Researcher: The target is GTP pyrophosphokinase from Lachnospiraceae.

Target sequence: MELDESKVKLAHEMAKKAHEGQLDKAGKDYIGHPEYVASLFETPKEKIIALLHDTLEDTDLSPECIKKEFGEQVLEAVVVLTKRKGEEYFSYIERVKAHPLARRIKIADLNHNIQIERLAHPEKRDYQRRKKYQEALRRLL

Starting minibinder: QLSEEDFTRPERKILDALENGNIEYAARRFDRRVAVYRIIGQDPSGAALDYLRDLIDERLRAQ

Predicted structure:
């Protein structure tokens, strides 16, 4: 399947609709996070995966829709990036590490998530979460 | 009993739909959530999901 800028625009609209009404920890529209992560990549495929990377975990967007519009490789990467309920966090990171495309997306995702300065009032749990993300990043790099 | 923390964001959305009387919508979203769990390799079971399943079944029978 050929992926181009029109498919990037479609993925962006789908992600915006799917995350509608969701907020990040700073109280801003959640879609800002996938948008930021996507902005770090040059290829349409990577941008599309970045835009969609939380949709199976956090939204009603169907895996069938992802496969239909963007193909099996995009769906596979999003599936790999989706943590399972009860999965130990670093076991999840090792599973992501084993998938080269998902690995690149996760590195960018973690680099955004460690920026707790964008929170108005960071708490102790935000610093603890940053430590976890820094270790995850070390394992992925 | 179950607390708000026992539900993922998509599971809470199903619960909200049921509270608003959107039973057919909730049923469709539940089926979709089960399909997601299967494709990511997660067992589609547990207290929260069982609660939603039972509540949907009960509400559908009452129609």
């Amino acid at each position: 399947m050929e992926l181009d800028e029109s498919k990037v625009k479609l993925a962006h609209e789908m992600a915006k609709k799917a995350h509608e009404g969701q907020l990040d920890k700073a109280g801003k529209d959640y879609i800002g996070h996938p948008e930021y992560v996507a902005s770090l990549f040059e290829t349409p495929k990577e941008k599309i995966i970045a835009l969609l990377h939380d949709t199976l975990e956090d939204t009603d967007l169907s895996p069938e829709c992802i496969k239909k519009e963007f193909g099996e490789q995009v769906l596979e990467a999003v599936v790999v990036l989706t943590k399972r309920k009860g999965e130990e966090y670093f076991s999840y990171i090792e599973r992501v590490k084993a998938h080269p495309l998902a690995r690149r997306i996760k590195i960018a995702d973690l680099n955004h998530n460690i920026q707790i300065e964008r929170l108005a009032h960071p708490e102790k749990r935000d610093y603890q979460r940053r430590k976890k993300y820094q270790e995850a990043l070390r394992r992925l790099l | 009993q179950l607390s708000e923390e026992d539900f993922t964001r998509p599971e809470r959305k199903i619960l909200d739909a049921l509270e608003n009387g959107n039973i057919e919508y909730a049923a469709r979203r539940f089926d979709r959530r089960v399909a997601v769990y299967r494709i990511i390799g997660q067992d589609p079971s547990g207290a929260a999901l069982d609660y939603l399943r039972d509540l949907i079944d009960e509400r559908l029978r009452a129609q």

Modeller: The structures and outcomes here are all computed predictions, with no binding measurements behind them.

Researcher: The first step puts arginine in place of Pro10, in the binder's first helix. How does it fare?

Modeller: It ranks lower than the starting design, which remains the current lead. Pro10 rests against the target's Asp58. Arginine might seem a natural partner for that acid, but the variant has no reliable predicted pose, so contacts cannot explain the drop.

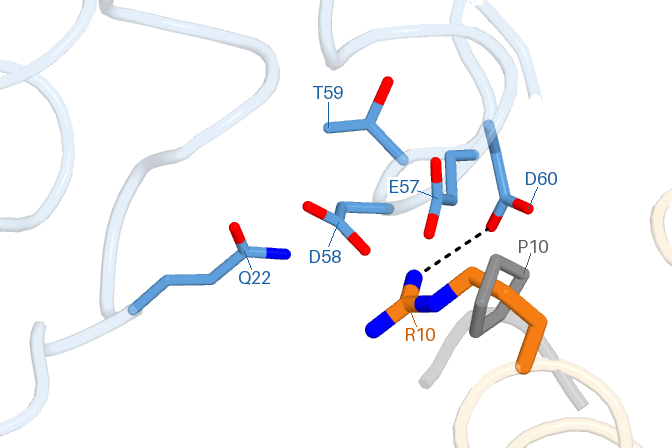
Arginine in place of binder Pro10 near target Gln22 and Glu57 to Asp60, with the old side chain gray, the new one orange and target residues blue. These views use one predicted model apiece and draw its polar contacts as dashes; the text goes by what most predictions agree on, which may be fewer bonds.

Researcher: What about serine in place of Arg9 in the first helix, with asparagine in place of Gln42 in a loop?

Modeller: That pair ranks lower. Binder Arg9 hydrogen-bonds to the target's Gln22 and Leu23 backbone and touches Asp58. Binder Gln42 lies against target Arg84 and Lys85, bonding to the latter's backbone. The shorter replacements may not reach those partners, though their placement is uncertain and neither edit is isolated.

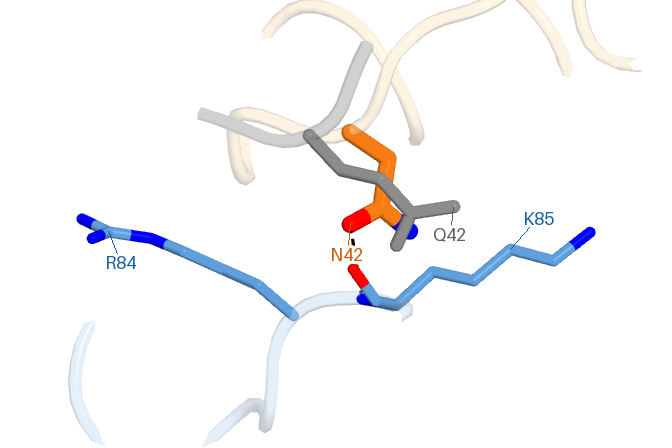
Asparagine in place of binder Gln42, beside target Arg84 and Lys85.

Researcher: And alanine in place of Val36, in the binder's second helix?

Modeller: The design ranks lower. Val36 sits against the ring of Pro63, in a target helix. No dependable pose emerges for the variant, but alanine's lone methyl group would probably cover less of that nonpolar surface.

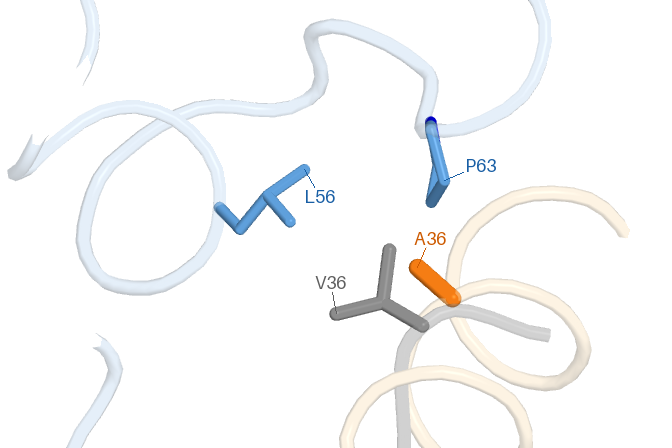
Alanine in place of binder Val36, with target Leu56 and Pro63.

Researcher: Suppose the binder takes glutamine in place of Glu11 in the first helix and tyrosine in place of Ile40 in the second.

Modeller: Then it ranks far lower. Glu11 forms a salt bridge with target Lys85, while Ile40 nestles against target Val79, Thr82 and Arg84 and hydrogen-bonds to Arg84 through its own backbone. Glutamine removes the charge, and tyrosine may be too bulky. Either could be responsible, and the variant cannot be placed with confidence.

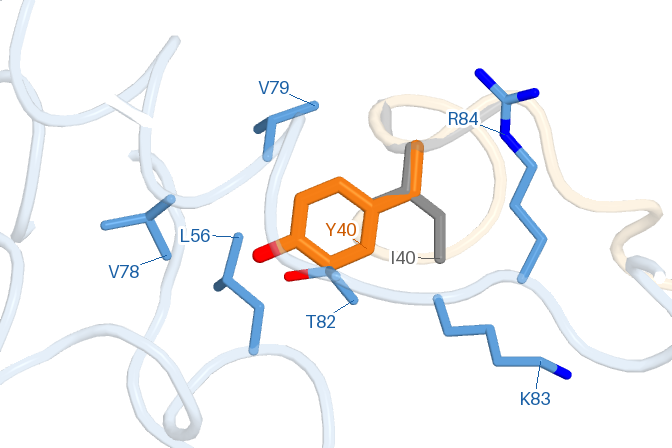
Tyrosine in place of binder Ile40, laid onto the earlier design's pose, among target Leu56, Val79, Thr82 and Arg84.

Researcher: How does arginine in place of Pro10 do alongside valine in place of Ile40?

Modeller: Together they rank far lower than the current lead. The arginine alone costs less, which suggests valine adds to the damage. Being a carbon shorter, it may fit more loosely against target Val79, Thr82 and Arg84, though there is no trustworthy pose to confirm this.

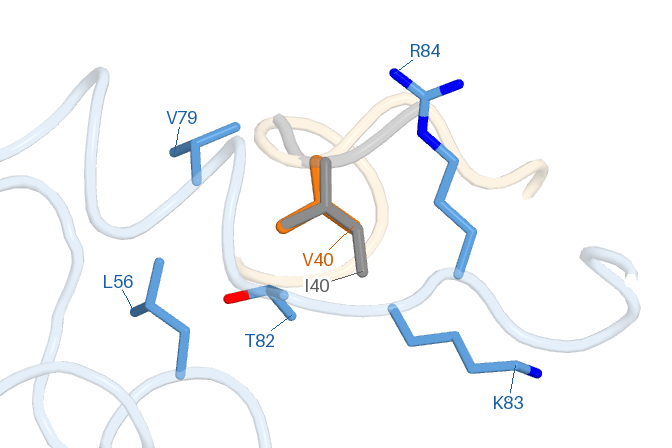
Valine in place of binder Ile40, facing target Leu56, Val79, Thr82 and Arg84.

Researcher: This step combines arginine in place of Pro10, valine in place of Ile40 and, also in the second helix, serine in place of Arg32.

Modeller: It too ranks far lower. Binder Arg32 hydrogen-bonds to the backbone of target Asp60 and leans on Ser62, both in a loop. The variant's pose is unsettled, and since the other two edits already rank far lower together, serine's share is unclear.

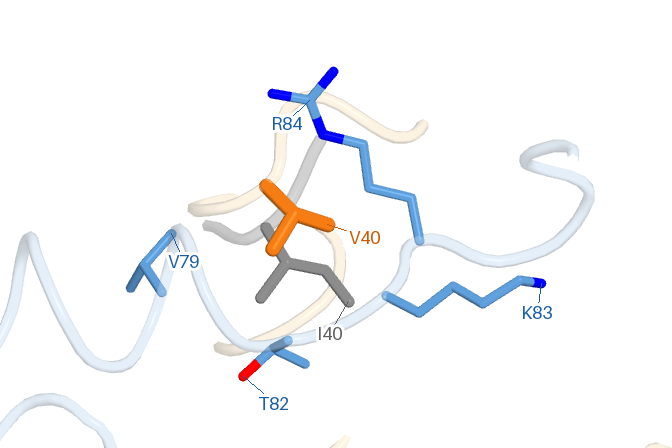
Valine in place of binder Ile40, with target Val79, Thr82, Lys83 and Arg84.

Researcher: What happens with asparagine in place of Lys13 in the first helix and leucine in place of Tyr25 in the second?

Modeller: This design ranks far higher and becomes the current lead, carrying both edits forward. Lys13's salt bridge to target Asp60 gives way to a hydrogen bond and close contact from asparagine, whose amide can donate to a carboxylate. Tyr25 only grazes Asp60, and leucine makes no lasting target contact. The gain could come from a neater fit around Asp60 or from leucine's effect within the binder; this step cannot separate them.

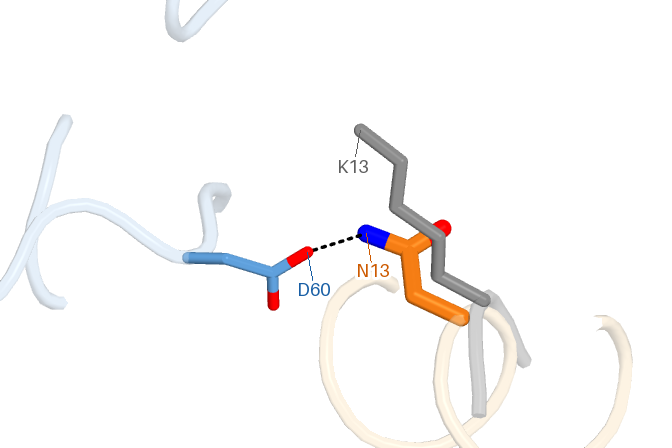
Asparagine in place of binder Lys13, next to target Asp60.

Researcher: On this new background, what does arginine in place of Pro10 do?

Modeller: It ranks far lower. In the current lead, Pro10 fits against target Glu57, Asp58 and Thr59. Arginine loses Glu57 but bonds to the Asp58 backbone and forms a salt bridge with Asp60. Elsewhere, binder Thr8 and Ile39 pick up target Lys85 and Leu75, respectively, while binder Asn13 loses its hold on Asp60. Arginine may be displacing that neighbour, and the added contacts evidently do not compensate.

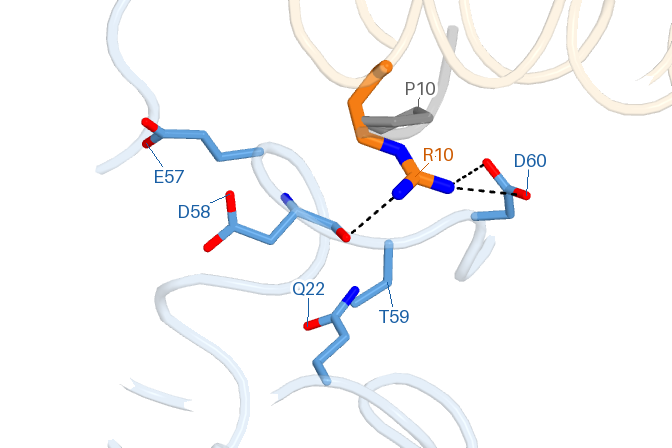
Arginine in place of binder Pro10, alongside target Gln22, Glu57, Asp58, Thr59 and Asp60.

Researcher: Next come lysine in place of Pro10, leucine in place of Ile39 and aspartate in place of Gln42.

Modeller: The trio ranks far lower, with no reliable pose. Besides removing the proline ring, it reshapes a second-helix side chain that touches target Pro63 and Val79, and shortens the one that bonds to the target's Lys85 backbone. Any of these could disturb the fit, even though the new charges look complementary to the target.

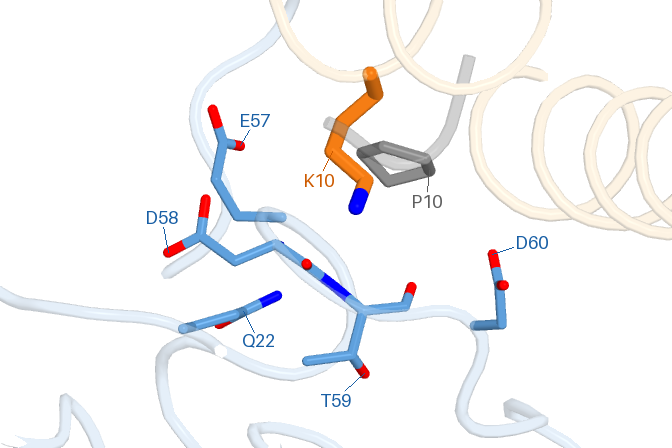
Lysine in place of binder Pro10, near target Gln22 and Glu57 to Asp60.

Researcher: What about glutamate in place of Ala35, in the binder's second helix?

Modeller: That ranks higher, so the edit joins the current lead. Alanine has no stable target contact, whereas glutamate reaches target Pro63, despite coming near the like charge of Glu64. Binder Arg9 also gains a salt bridge to target Asp58, while binder Asn13 sits less closely against Asp60. The extra coverage of Pro63 and the new bridge plausibly outweigh the repulsion.

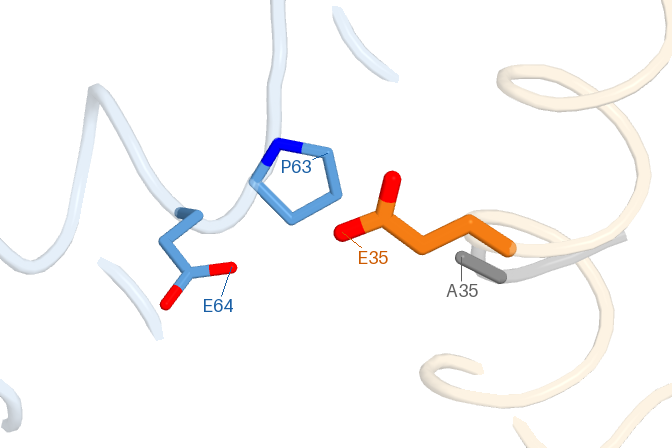
Glutamate in place of binder Ala35, by target Pro63 and Glu64.

Researcher: And valine in place of Arg29, on the same helix?

Modeller: The result ranks lower. Arg29 lies against target Asp60 and forms a salt bridge with it, while valine hardly reaches it. A short, uncharged side chain seems a poor match for this acid.

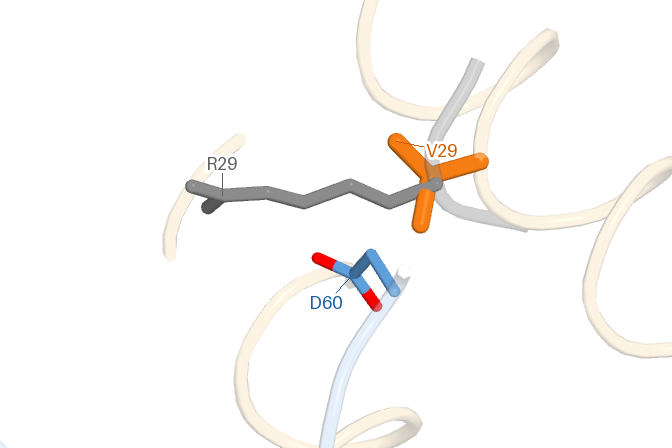
Valine in place of binder Arg29, opposite target Asp60.

Researcher: How does threonine in place of Pro10 compare?

Modeller: It ranks lower than the current lead. Threonine still touches target Asp58 and Thr59 but lets go of Glu57. Next door, binder Arg9 gains contact with target Gln22 and loses Asp58, salt bridge included. The rigid proline may therefore help position its neighbour as well as supply a contact surface.

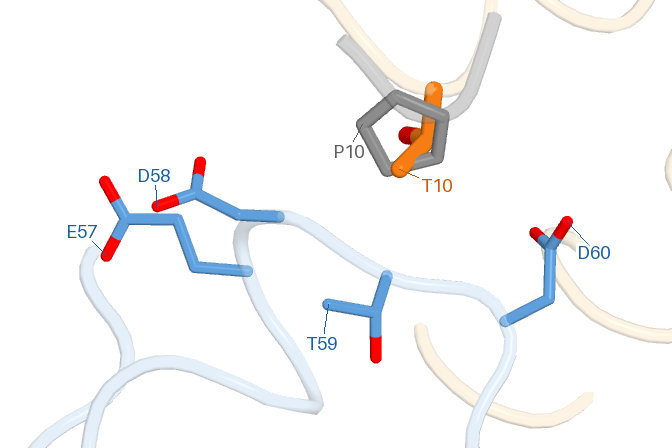
Threonine in place of binder Pro10, with target Glu57, Asp58, Thr59 and Asp60.

Researcher: Take glutamate in place of Arg9 together with histidine in place of Arg32.

Modeller: That combination ranks far lower. Glutamate puts a negative charge where Arg9 pairs with target Asp58, inviting repulsion. Histidine may fall short of the target's Asp60 backbone and Ser62, which Arg32 reaches. Both explanations are inferences, since the edits come together and the pose is uncertain.

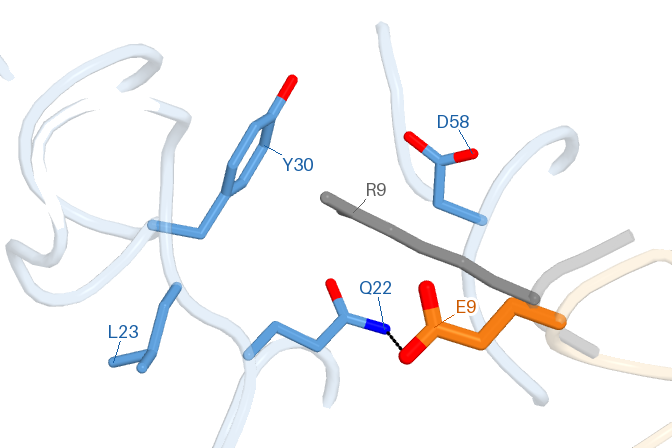
Glutamate in place of binder Arg9, near target Gln22, Leu23, Tyr30 and Asp58.

Researcher: What of lysine in place of Arg33 and threonine in place of Ile40, both in the second helix?

Modeller: They rank far lower, and no convincing pose emerges. Arg33 hydrogen-bonds to the backbone of target Leu56 and Thr59; lysine keeps the charge but lacks the broad guanidinium group suited to spanning them. Threonine brings a smaller, polar side chain to the patch around target Val79. Either change could account for the fall.

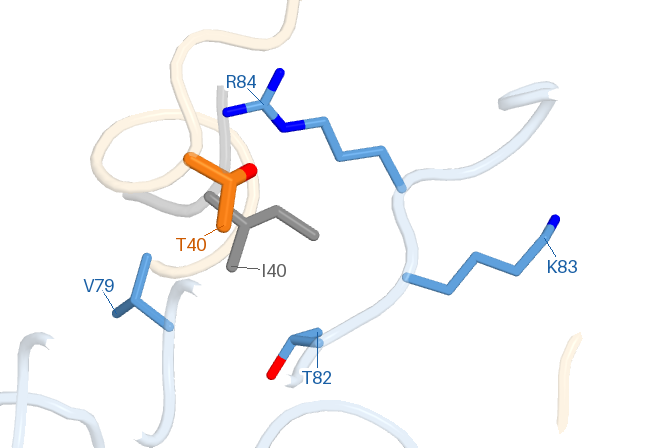
Threonine in place of binder Ile40, among target Val79, Thr82, Lys83 and Arg84.

Researcher: This step has lysine in place of Arg9 and glutamate in place of Pro10.

Modeller: It ranks lower. Lysine preserves the contact and salt bridge with target Asp58. Glutamate touches target Thr59 and Asp60, giving up proline's contacts with Glu57 and Asp58. An acid beside this acidic stretch looks the likelier cause, although neither edit is tested alone.

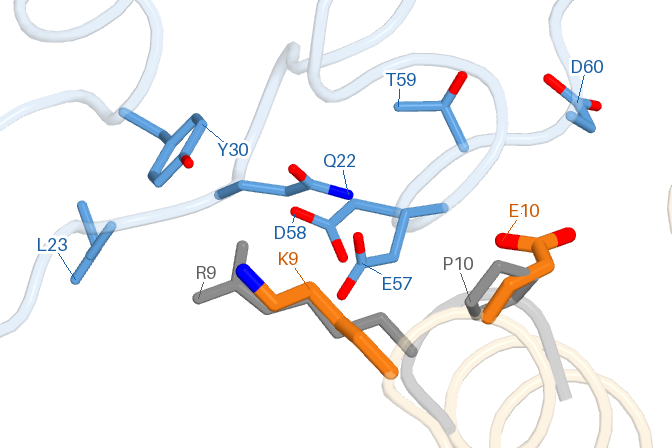
Lysine in place of binder Arg9 and glutamate in place of Pro10, near target Gln22, Leu23 and Glu57 to Asp60.

Researcher: Now there are arginine in place of Asn13, aspartate in place of Gly46 in a loop, and valine in place of Ile56 in the binder's third helix.

Modeller: The design ranks higher, and all three edits enter the current lead. By now Asn13 only brushes target Asp60, and arginine makes a salt bridge there. Gly46 has no steady partner, whereas aspartate settles against target Lys85 and pairs with its charge. Binder position 56 has no lasting target contact before or after. The new charge pairs are a plausible reason, but no single edit can take the credit.

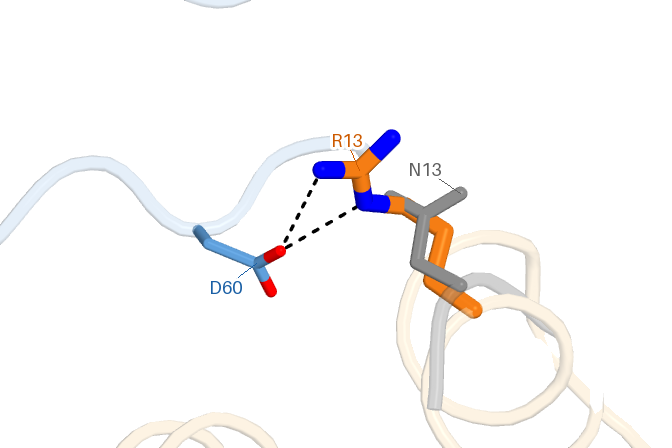
Arginine in place of binder Asn13, beside target Asp60.

Researcher: What follows from serine in place of Arg9, serine in place of Arg32 and alanine in place of Ile39?

Modeller: The variant ranks lower. Ser9 loses arginine's hydrogen bonds to target Gln22 and Leu23 and its salt bridge to Asp58. Ser32 keeps the bond to the target's Asp60 backbone but no longer presses against Asp60 and Ser62. Ala39 still meets target Pro63, and binder Arg29 gains close contact with Asp60. Overall, the shorter side chains probably leave too thin an interface.

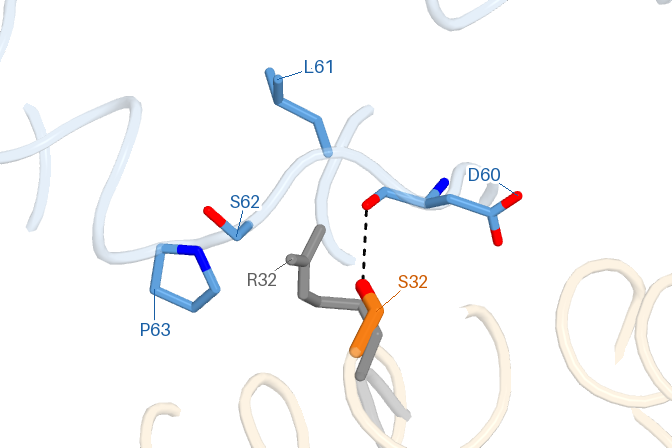
Serine in place of binder Arg32, along target Asp60, Leu61, Ser62 and Pro63.

Researcher: And asparagine in place of Thr8, in the loop before the binder's first helix?

Modeller: The rank is essentially unchanged, and the current lead keeps threonine. Thr8 rests on target Lys85, while asparagine only skims it, suggesting that this contact contributes little.

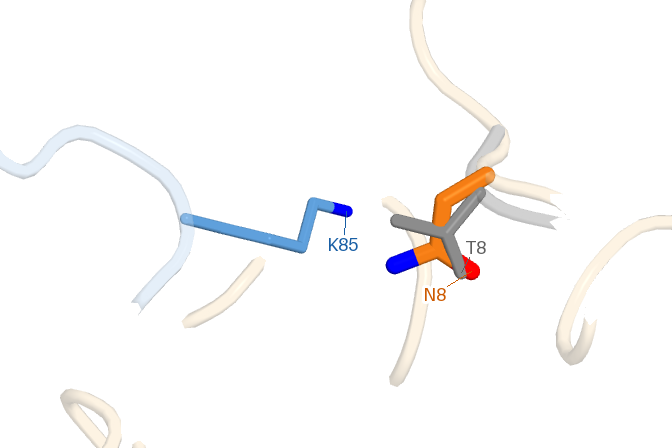
Asparagine in place of binder Thr8, next to target Lys85.

Researcher: Which design comes out best overall?

Modeller: The current lead, which ranks far higher than the start and has a confidently predicted interface. It differs from the start by Arg13, Leu25, Glu35, Asp46 and Val56.

Final sequence: QLSEEDFTRPERRILDALENGNIELAARRFDRRVEVYRIIGQDPSDAALDYLRDLVDERLRAQ

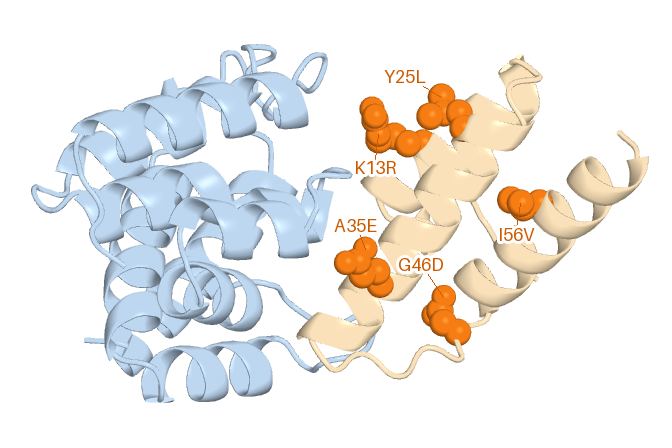
The whole final complex, with the target pale blue, the binder pale orange and side chains that differ from the start as orange spheres.

Researcher: So what does this target want from a binder?

Modeller: The predictions favor positive charges and hydrogen-bond donors around the target's acidic stretch. Binder Arg9 pairs with Asp58, Arg13 and Arg29 pair with Asp60, and Arg32 and Arg33 bond to the nearby target backbone. Position 13 may not need a charge, since asparagine also appears there in a higher-ranking design. At position 10, proline outranks every variant that replaces it.

They also favor nonpolar side chains on the binder's second helix, with Val36 and Ile39 over target Pro63 and Ile40 against target Val79, Thr82 and Arg84. Binder Glu35 extends the cover on Pro63. At the target's Lys85, the best design offers the acids Glu11 and Asp46, with Gln42 reaching the backbone.

The predictions disfavor shrinking binder Val36 or swapping Arg29 for a short nonpolar residue. With less certainty, because those edits come in combinations, they also argue against acids at binder positions 9 and 10, shorter residues that give up the arginines' contacts, and bulkier, smaller or more polar substitutes for Ile40.